# Binder mutations against an Alphaproteobacteria N-acetyltransferase

Target, an N-acetyltransferase from Alphaproteobacteria: MELTPKLLENDFVRLEPLTESHRDILRAASDDPEIWALMSERGDGPHFDGWFDRRLADQAAGSLIGHAVFDKATSDCVGHSSFLAIAPSQDRVEVGWTYYTAAARGTAINPAAKLLLFTRAIEAGAARIELKTGAKNFRSQRAMTKLGLAREGVLRSHVMTWTGERRDSVFFSMLPHEWPGVRARLEKRLAAFKSPSAS

Starting minibinder: EEEFDKIPVEGYLNFVIEMNRKKDPELVALFEEIRRRYRRGELSDADLERVRRSRSRFSPANQDLIDDLYDLVEAVLKARRQ

Predicted starting complex, target first:
């Protein structure tokens, strides 16, 4: 797998690989405690700079490629999504550290970004794409289920979260031969936002 | 025609079962039976009706998922005619 930082875009979103220049605009998009309530780390308020520094450190180490997500209709930064746990010799990558502002949730933003990230990973030679979320995060699990991602199971007591509690993690995956079906589901979701018949 | 039902049908059934496992044992039992019949190739119009009737037992956020599951089960039944 050859996965390098790359600007990704379609009609809905632009994903810019993280640099120091994204710090302030992403901090503004991250300053909502609801974003972080079910995540393993927090990045709201005074916690953002530490979170951002850790993502840049992981990126410098080659284990992560972060992306600031921009809404092309407004030019606003609306959140983040990344490649992480990058294992080039195993052709394996995780898509995660995904969050959006409240206004961007339930819109074209997430499916548009997923389409770009999954396309990029497959083209880079990924044999396995992983996604994980907390066992109590039913919103995230429902979204992954609706895309047709394969649910693989629960890793019990997988991580310590910022609340001091341990979290069970639910793993989903996608293999290259499954991509056409997942892609069709993402495209169907995006088509609903292009329809003028919705008032 | 494309195989459209393998992962999504079982994924939707598993999600419904797991989210209700401690909250609604009767609903879990209903969907475990549907999953068993699906895995054995034994889904029927009665299972489609069971999915439809269960809708009112879900929150609005999950009713959309039940509607998707209904469409998936219907597509499985139609695909059996080939």
């Amino acid at each position: 797998m050859e996965l390098t930082p790359k600007l990704l875009e379609n009609d809905f979103v632009r994903l810019e690989p993280l640099t120091e220049s994204h710090r302030d605009i992403l901090r503004a998009a991250s300053d909502d405690p609801e974003i972080w309530a079910l995540m393993s780390e927090r990045g709201d308020g005074p916690h953002f700079d530490g979170w951002f520094d850790r993502r840049l450190a992981d990126q410098a180490a080659g284990s992560l490629i972060g992306h600031a997500v921009f809404d092309k209709a407004t030019s606003d930064c609306v959140g983040h999504s990344s490649f992480l746990a990058i294992a080039p010799s195993q052709d394996r990558v995780e898509v995660g550290w995904t969050y959006y502002t409240a206004a961007a949730r339930g819109t074209a933003i997430n499916p548009a970004a997923k389409l770009l990230l999954f396309t990029r990973a497959i083209e880079a030679g990924a044999a396995r794409i992983e996604l994980k979320t907390g066992a109590k995060n039913f919103r995230s699990q429902r979204a992954m289920t609706k895309l047709g991602l394969a649910r693989e199971g629960v890793l019990r007591s997988h991580v310590m979260t910022w609340t001091g509690e341990r979290r069970d993690s639910v793993f989903f995956s996608m293999l290259p031969h499954e991509w056409p079906g997942v892609r069709a589901r993402l495209e169907k979701r995006l088509a609903a936002f292009k329809s003028p018949s919705a008032s | 025609e494309e195989e459209f039902d393998k992962i999504p049908v079982e994924g939707y059934l598993n999600f419904v079962i797991e989210m209700n496992r401690k909250k609604d044992p009767e609903l879990v039992a209903l969907f475990e039976e549907i999953r068993r019949r699906y895995r054995r190739g034994e889904l029927s119009d009665a299972d489609l009706e069971r999915v439809r009737r269960s809708r009112s037992r879900f929150s609005p956020a999950n009713q959309d998922l039940i509607d998707d599951l209904y469409d998936l089960v219907e597509a499985v039944l139609k695909a059996r005619r080939q």

All structures and outcomes described here were computed, and none was measured experimentally.

## I to Y at position 7, F to E at 15, L to F at 72

This candidate ranked worse than the starting design, which remained the parent sequence. Binder I7 had rested against target A150 and E178, F15 against target Q141, R142 and T145, and L72 had grazed target R185. The candidate had no reliable pose. Added bulk or a charge at a packing position could have been responsible.

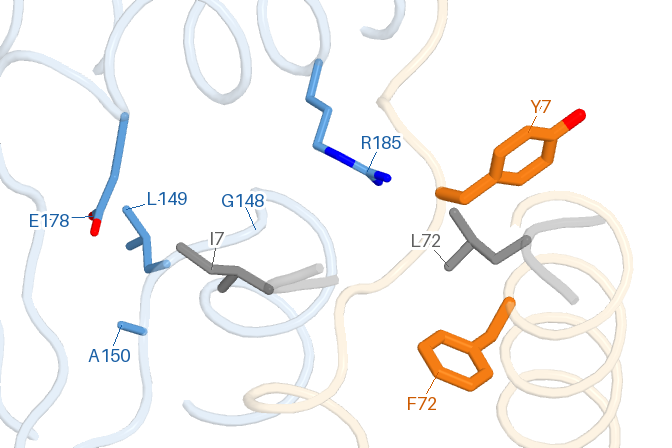
Binder Y7 and F72 overlaid on the parent pose near target A150, E178 and R185, with old side chains gray, new ones orange and target residues blue. Dashes in these pictures mark polar contacts in a single prediction; the text goes by what most predictions agree on, which may be fewer bonds.

## F to Y at position 15

The predicted effect was negative, and the mutation was dropped. Tyrosine added only a hydroxyl to the ring lying against target Q141, R142 and T145, yet the binder could no longer be placed confidently. The site may have had little room for a longer, polar-tipped side chain.

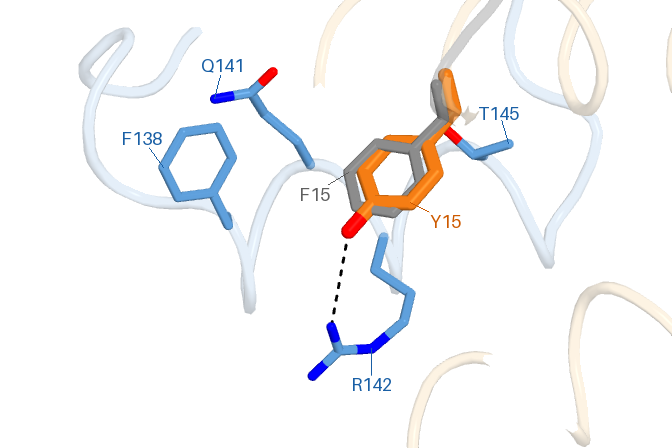
F to Y at binder position 15, with target F138, Q141, R142 and T145.

## Y to E at position 12

This candidate was a poorer predicted binder and was set aside. Binder Y12, in helix 1, had covered target T145 and K146, whereas glutamate gave no dependable pose. A possible charge pair with the lysine apparently could not replace the ring's broad packing surface.

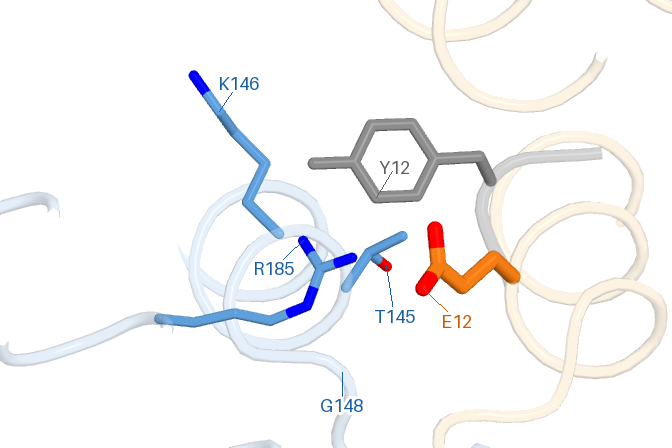
Y to E at binder position 12, overlaid on the parent pose beside target T145 and K146.

## L to I at position 65

The mutation was computed to be favorable and entered the parent sequence. Both side chains, in binder helix 4, packed against target R142 and K146, whose long carbon stems offer nonpolar surface. The unchanged contacts did not explain the gain.

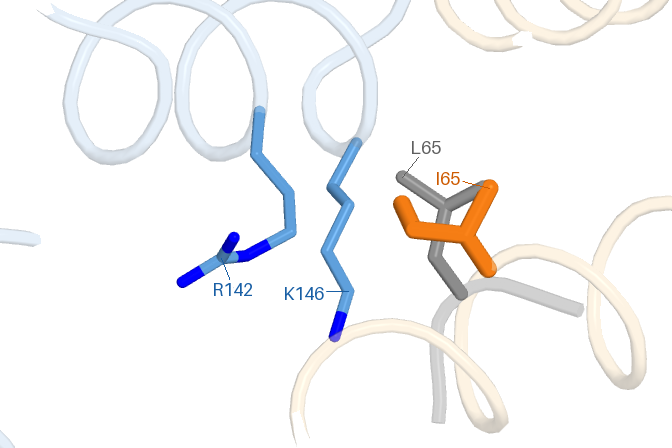
L to I at binder position 65, with target R142 and K146.

## P to T at position 8, N to D at 14, F to I at 15

This candidate ranked far better and became the parent sequence. Binder P8 had leaned on target R185, while T8 hydrogen-bonded to it and packed against target T145. Binder D14 settled against target R151, which N14 had only brushed. Binder I15 kept target Q141 and T145 but gave up the ring's contacts with F138 and R142.

The pose shifted, bringing binder F4 onto target G148, V182 and R185. Binder D64 and I65 left target K146, and binder N62 lost its hydrogen bond to target R142. Reseating helix 1 may have outweighed these losses, but no single mutation could be credited.

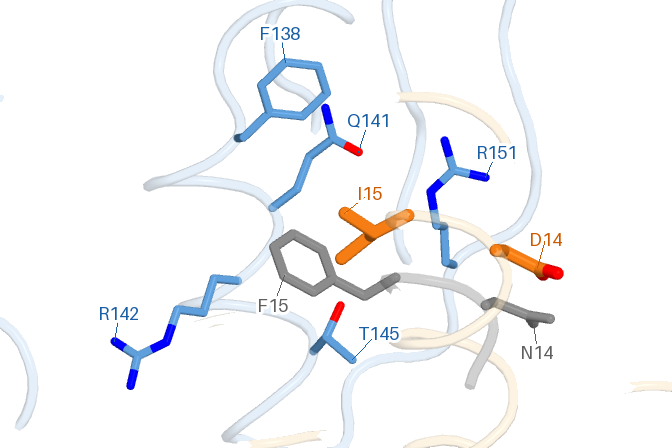
F to I at binder position 15 and N to D at 14, with target F138, Q141, R142, T145 and R151.

## E to S at position 1, F to L at 4

The pair was expected to give a stronger binder and was carried forward. Binder position 1 made no lasting target contact in either form. Binder L4 retained the packing of F4 against target G148, G181, V182 and R185, but not E178. Binder E3 gained a hydrogen bond to target H177, while also approaching the like-charged target E178. The smaller leucine may have let the helix end settle, though neither mutation was tested alone.

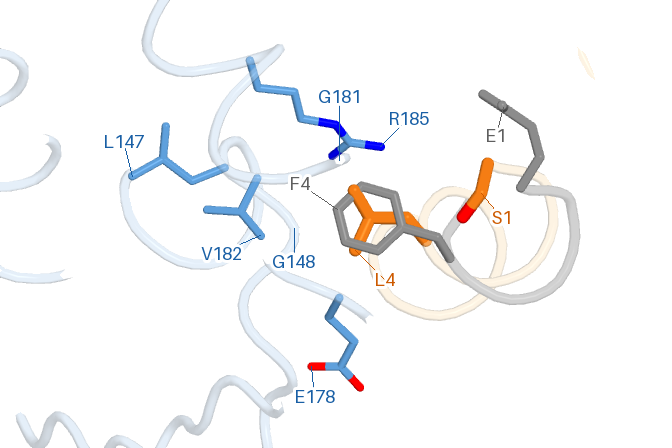
F to L at binder position 4 and E to S at 1, with target G148, E178, G181, V182 and R185.

## L to S at position 4

The predicted effect was about neutral, and the parent sequence kept leucine. Serine gave up the packing around target G148, G181 and V182 but hydrogen-bonded to target R185, including through backbone. Binder D5 lost its salt bridge to that arginine. The new polar contacts seemed to offset the losses.

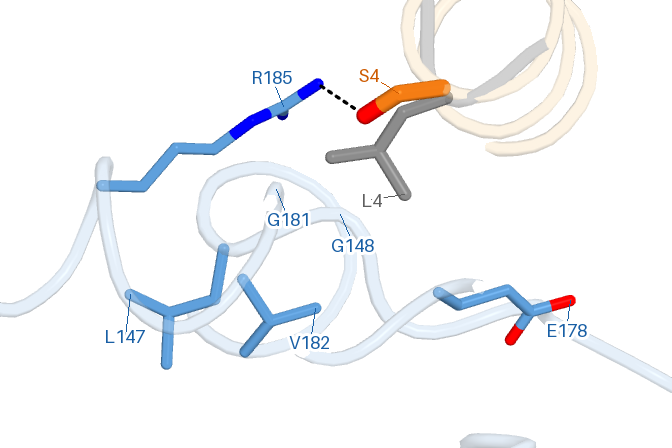
L to S at binder position 4, with target G148, G181, V182 and R185.

## T to D at position 8, M to E at 19, D to Y at 64

This candidate ranked far worse and was discarded. Binder D8 lacked threonine's hydrogen bond to target R185 and scarcely reached T145. Binder E19 stayed on target F138, as M19 had, and added a salt bridge to R142. Binder Y64 replaced aspartate's salt bridges to target R139 and R142 with a hydrogen bond to R142.

The pose moved, and binder E3 lost target H177. The new charge pair and some fresh helix 1 packing apparently did not compensate.

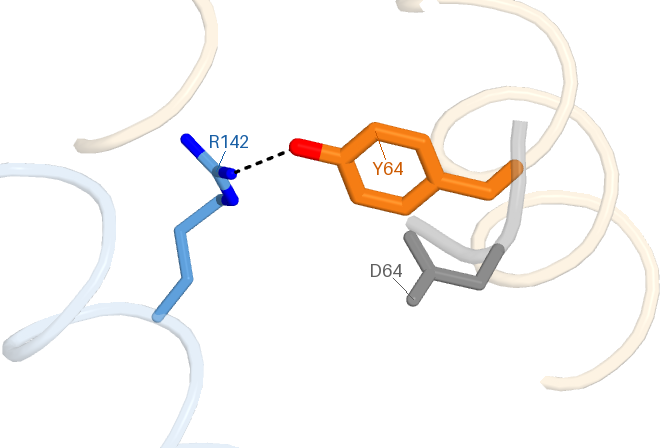
D to Y at binder position 64 beside target R142, with the parent binder overlaid on the new pose.

## E to T at position 18, A to V at 61

The pair was computed to be strongly unfavorable and was not kept. Binder E18 had grazed target R151, while T18 made no persistent contact. Binder V61, in a loop, just reached target R139, where alanine had held no contact, and binder I7 slipped off target E178. These small differences did not account for so large a drop.

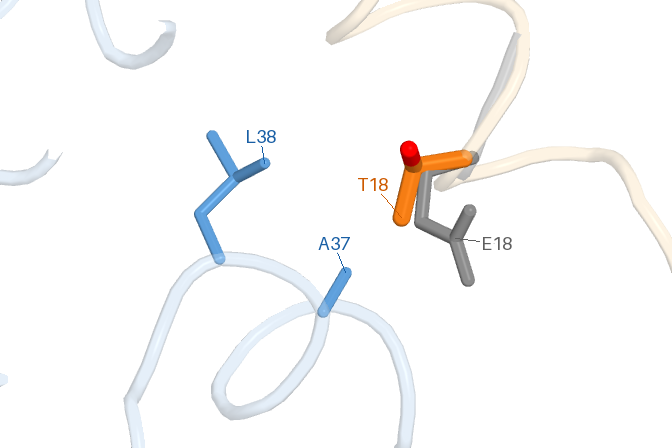
E to T at binder position 18, with target A37 and L38 and the parent binder overlaid on the new pose.

## I to L at position 65

This reversion ranked about the same, so isoleucine stayed. Binder I65 now packed against target F138 and R142, whereas leucine touched only R142. Isoleucine's earlier advantage may have depended on the original pose.

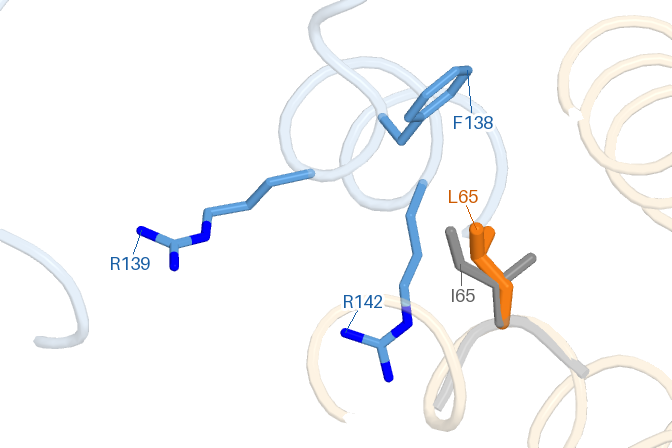
I to L at binder position 65, with target F138, R139 and R142.

## M to Q at position 19

This candidate was a much poorer predicted binder, leaving the parent sequence unchanged. Binder M19 had lain against the ring of target F138, and with glutamine no convincing pose emerged. Because the side chains are similar in length, the result suggested that methionine's nonpolar character mattered.

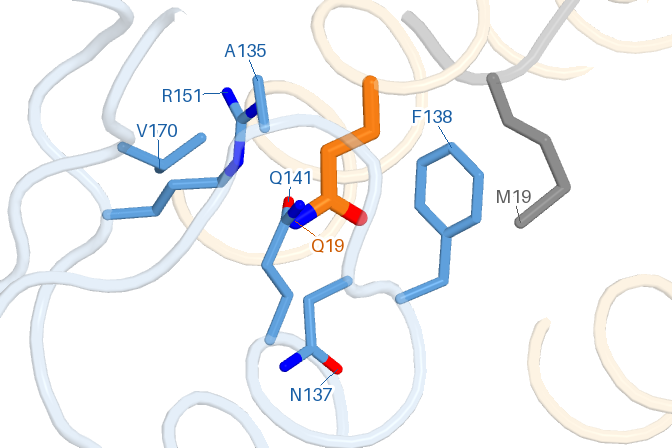
M to Q at binder position 19, overlaid on the parent pose near target F138 and Q141.

## L to M at position 4, Y to L at 12

The predicted effect was negative, and neither mutation was retained. Binder M4 preserved leucine's packing and added a backbone hydrogen bond to target R185. Binder L12 kept target T145 but lost tyrosine's contact with R142. Elsewhere, binder I7 traded target E178 for G148, and I65 left target F138. New contacts from binder T8 and D68 did not rescue the candidate. Losing the ring was a plausible cause, but was not isolated.

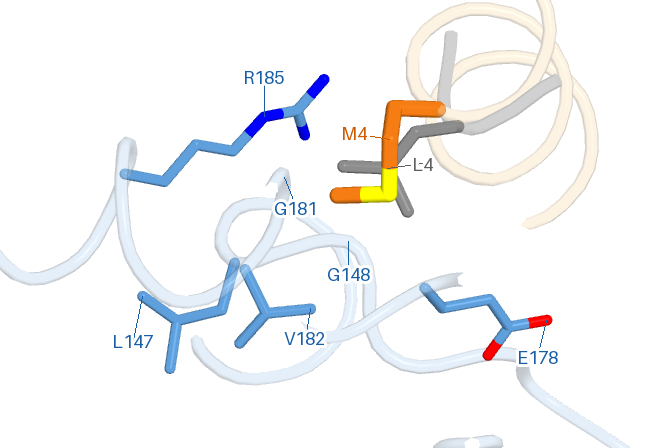
L to M at binder position 4, with target G148, G181, V182 and R185.

## E to Q at position 18, D to W at 64

This candidate was expected to be a far weaker binder and was dropped. Binder Q18 improved on glutamate's glancing contact, hydrogen-bonding to target R151 and the backbone of A135. Binder W64 packed against target R142 but could not form aspartate's salt bridges to R139 and R142. Packing by binder L4, I7 and I65 also thinned. The lost charge pairs probably contributed.

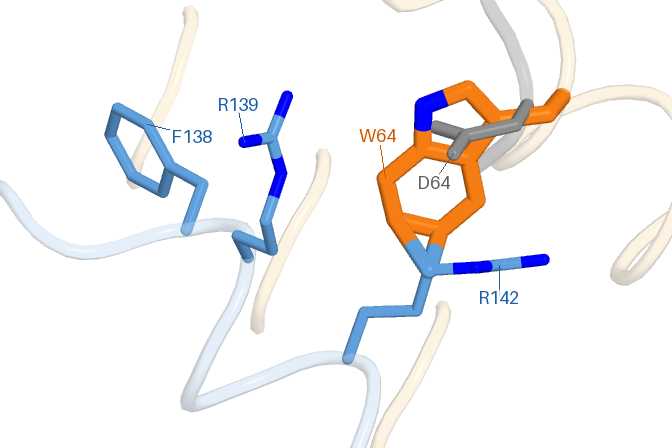
D to W at binder position 64, with target F138, R139 and R142.

## D to K at position 64, I to V at 65

The pair ranked far worse, and the parent sequence stood. No trustworthy pose was found. Lysine put a positive charge where binder D64 had paired with target R139 and R142, and valine shortened the side chain that had reached target F138. Repulsion seemed likely, although the two effects were not separated.

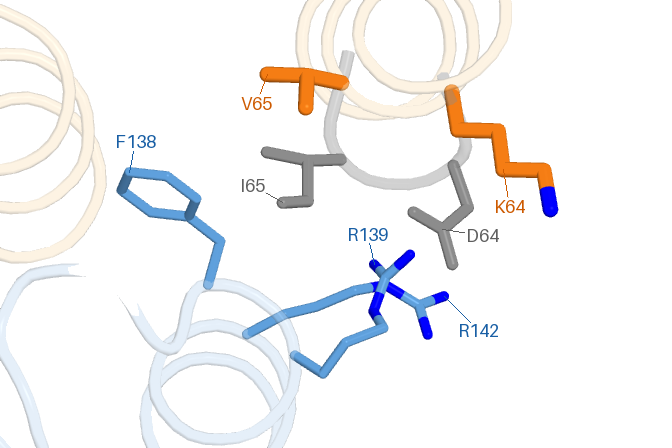
D to K at binder position 64 and I to V at 65, overlaid on the parent pose near target F138, R139 and R142.

## T to L at position 8, G to H at 11, D to Q at 68

The predicted effect was strongly negative, and the candidate was not adopted. The binder took a different pose. Binder L8 lay against target F138, Q141 and R142, away from threonine's partners T145 and R185. Binder H11 packed against and hydrogen-bonded to target R151, which glycine had barely reached. Binder Q68 lacked aspartate's salt bridge to target R142, instead contacting target L38, N137, F138 and R139. Lost polar anchors, or new bulk at position 11, may have displaced the binder.

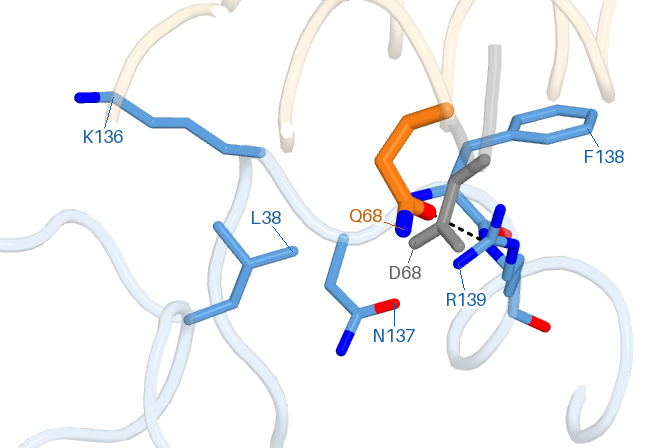
D to Q at binder position 68 near target L38, N137, F138 and R139, with the parent binder overlaid on the new pose.

## What the predictions favored

The best design ranked far better than the start and had a confidently predicted interface. It carried S1, L4, T8, D14, I15 and I65.

Final sequence: SEELDKITVEGYLDIVIEMNRKKDPELVALFEEIRRRYRRGELSDADLERVRRSRSRFSPANQDIIDDLYDLVEAVLKARRQ

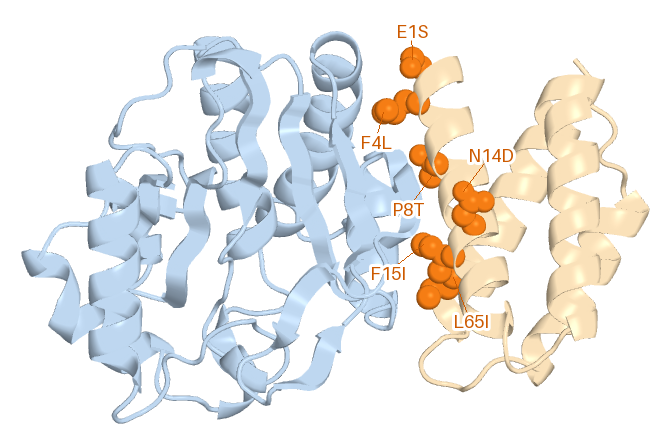
The final complex, with the target pale blue, the binder pale orange and side chains differing from the start as orange spheres.

The predictions favored a largely nonpolar face on binder helix 1: I7 against target A150 and E178, an aromatic Y12 over target R142 and T145, I15 against target Q141 and T145, and M19 on target F138. Leucine or serine served at binder position 4, and isoleucine or leucine at 65.

Around this packing, the favored design met the target's arginines with acidic or hydrogen-bonding side chains. Binder D64 paired with target R139 and R142, D68 with R142, and D5 and T8 engaged R185, while D14 lay against R151.

The clearest substitutions to avoid, each tested alone, were glutamate at binder position 12, tyrosine at 15 and glutamine at 19. Every candidate that replaced binder T8, E18, D64 or D68 also ranked far worse, though always alongside other mutations. Overall, the predictions favored compact packing flanked by acidic partners for the target's arginines.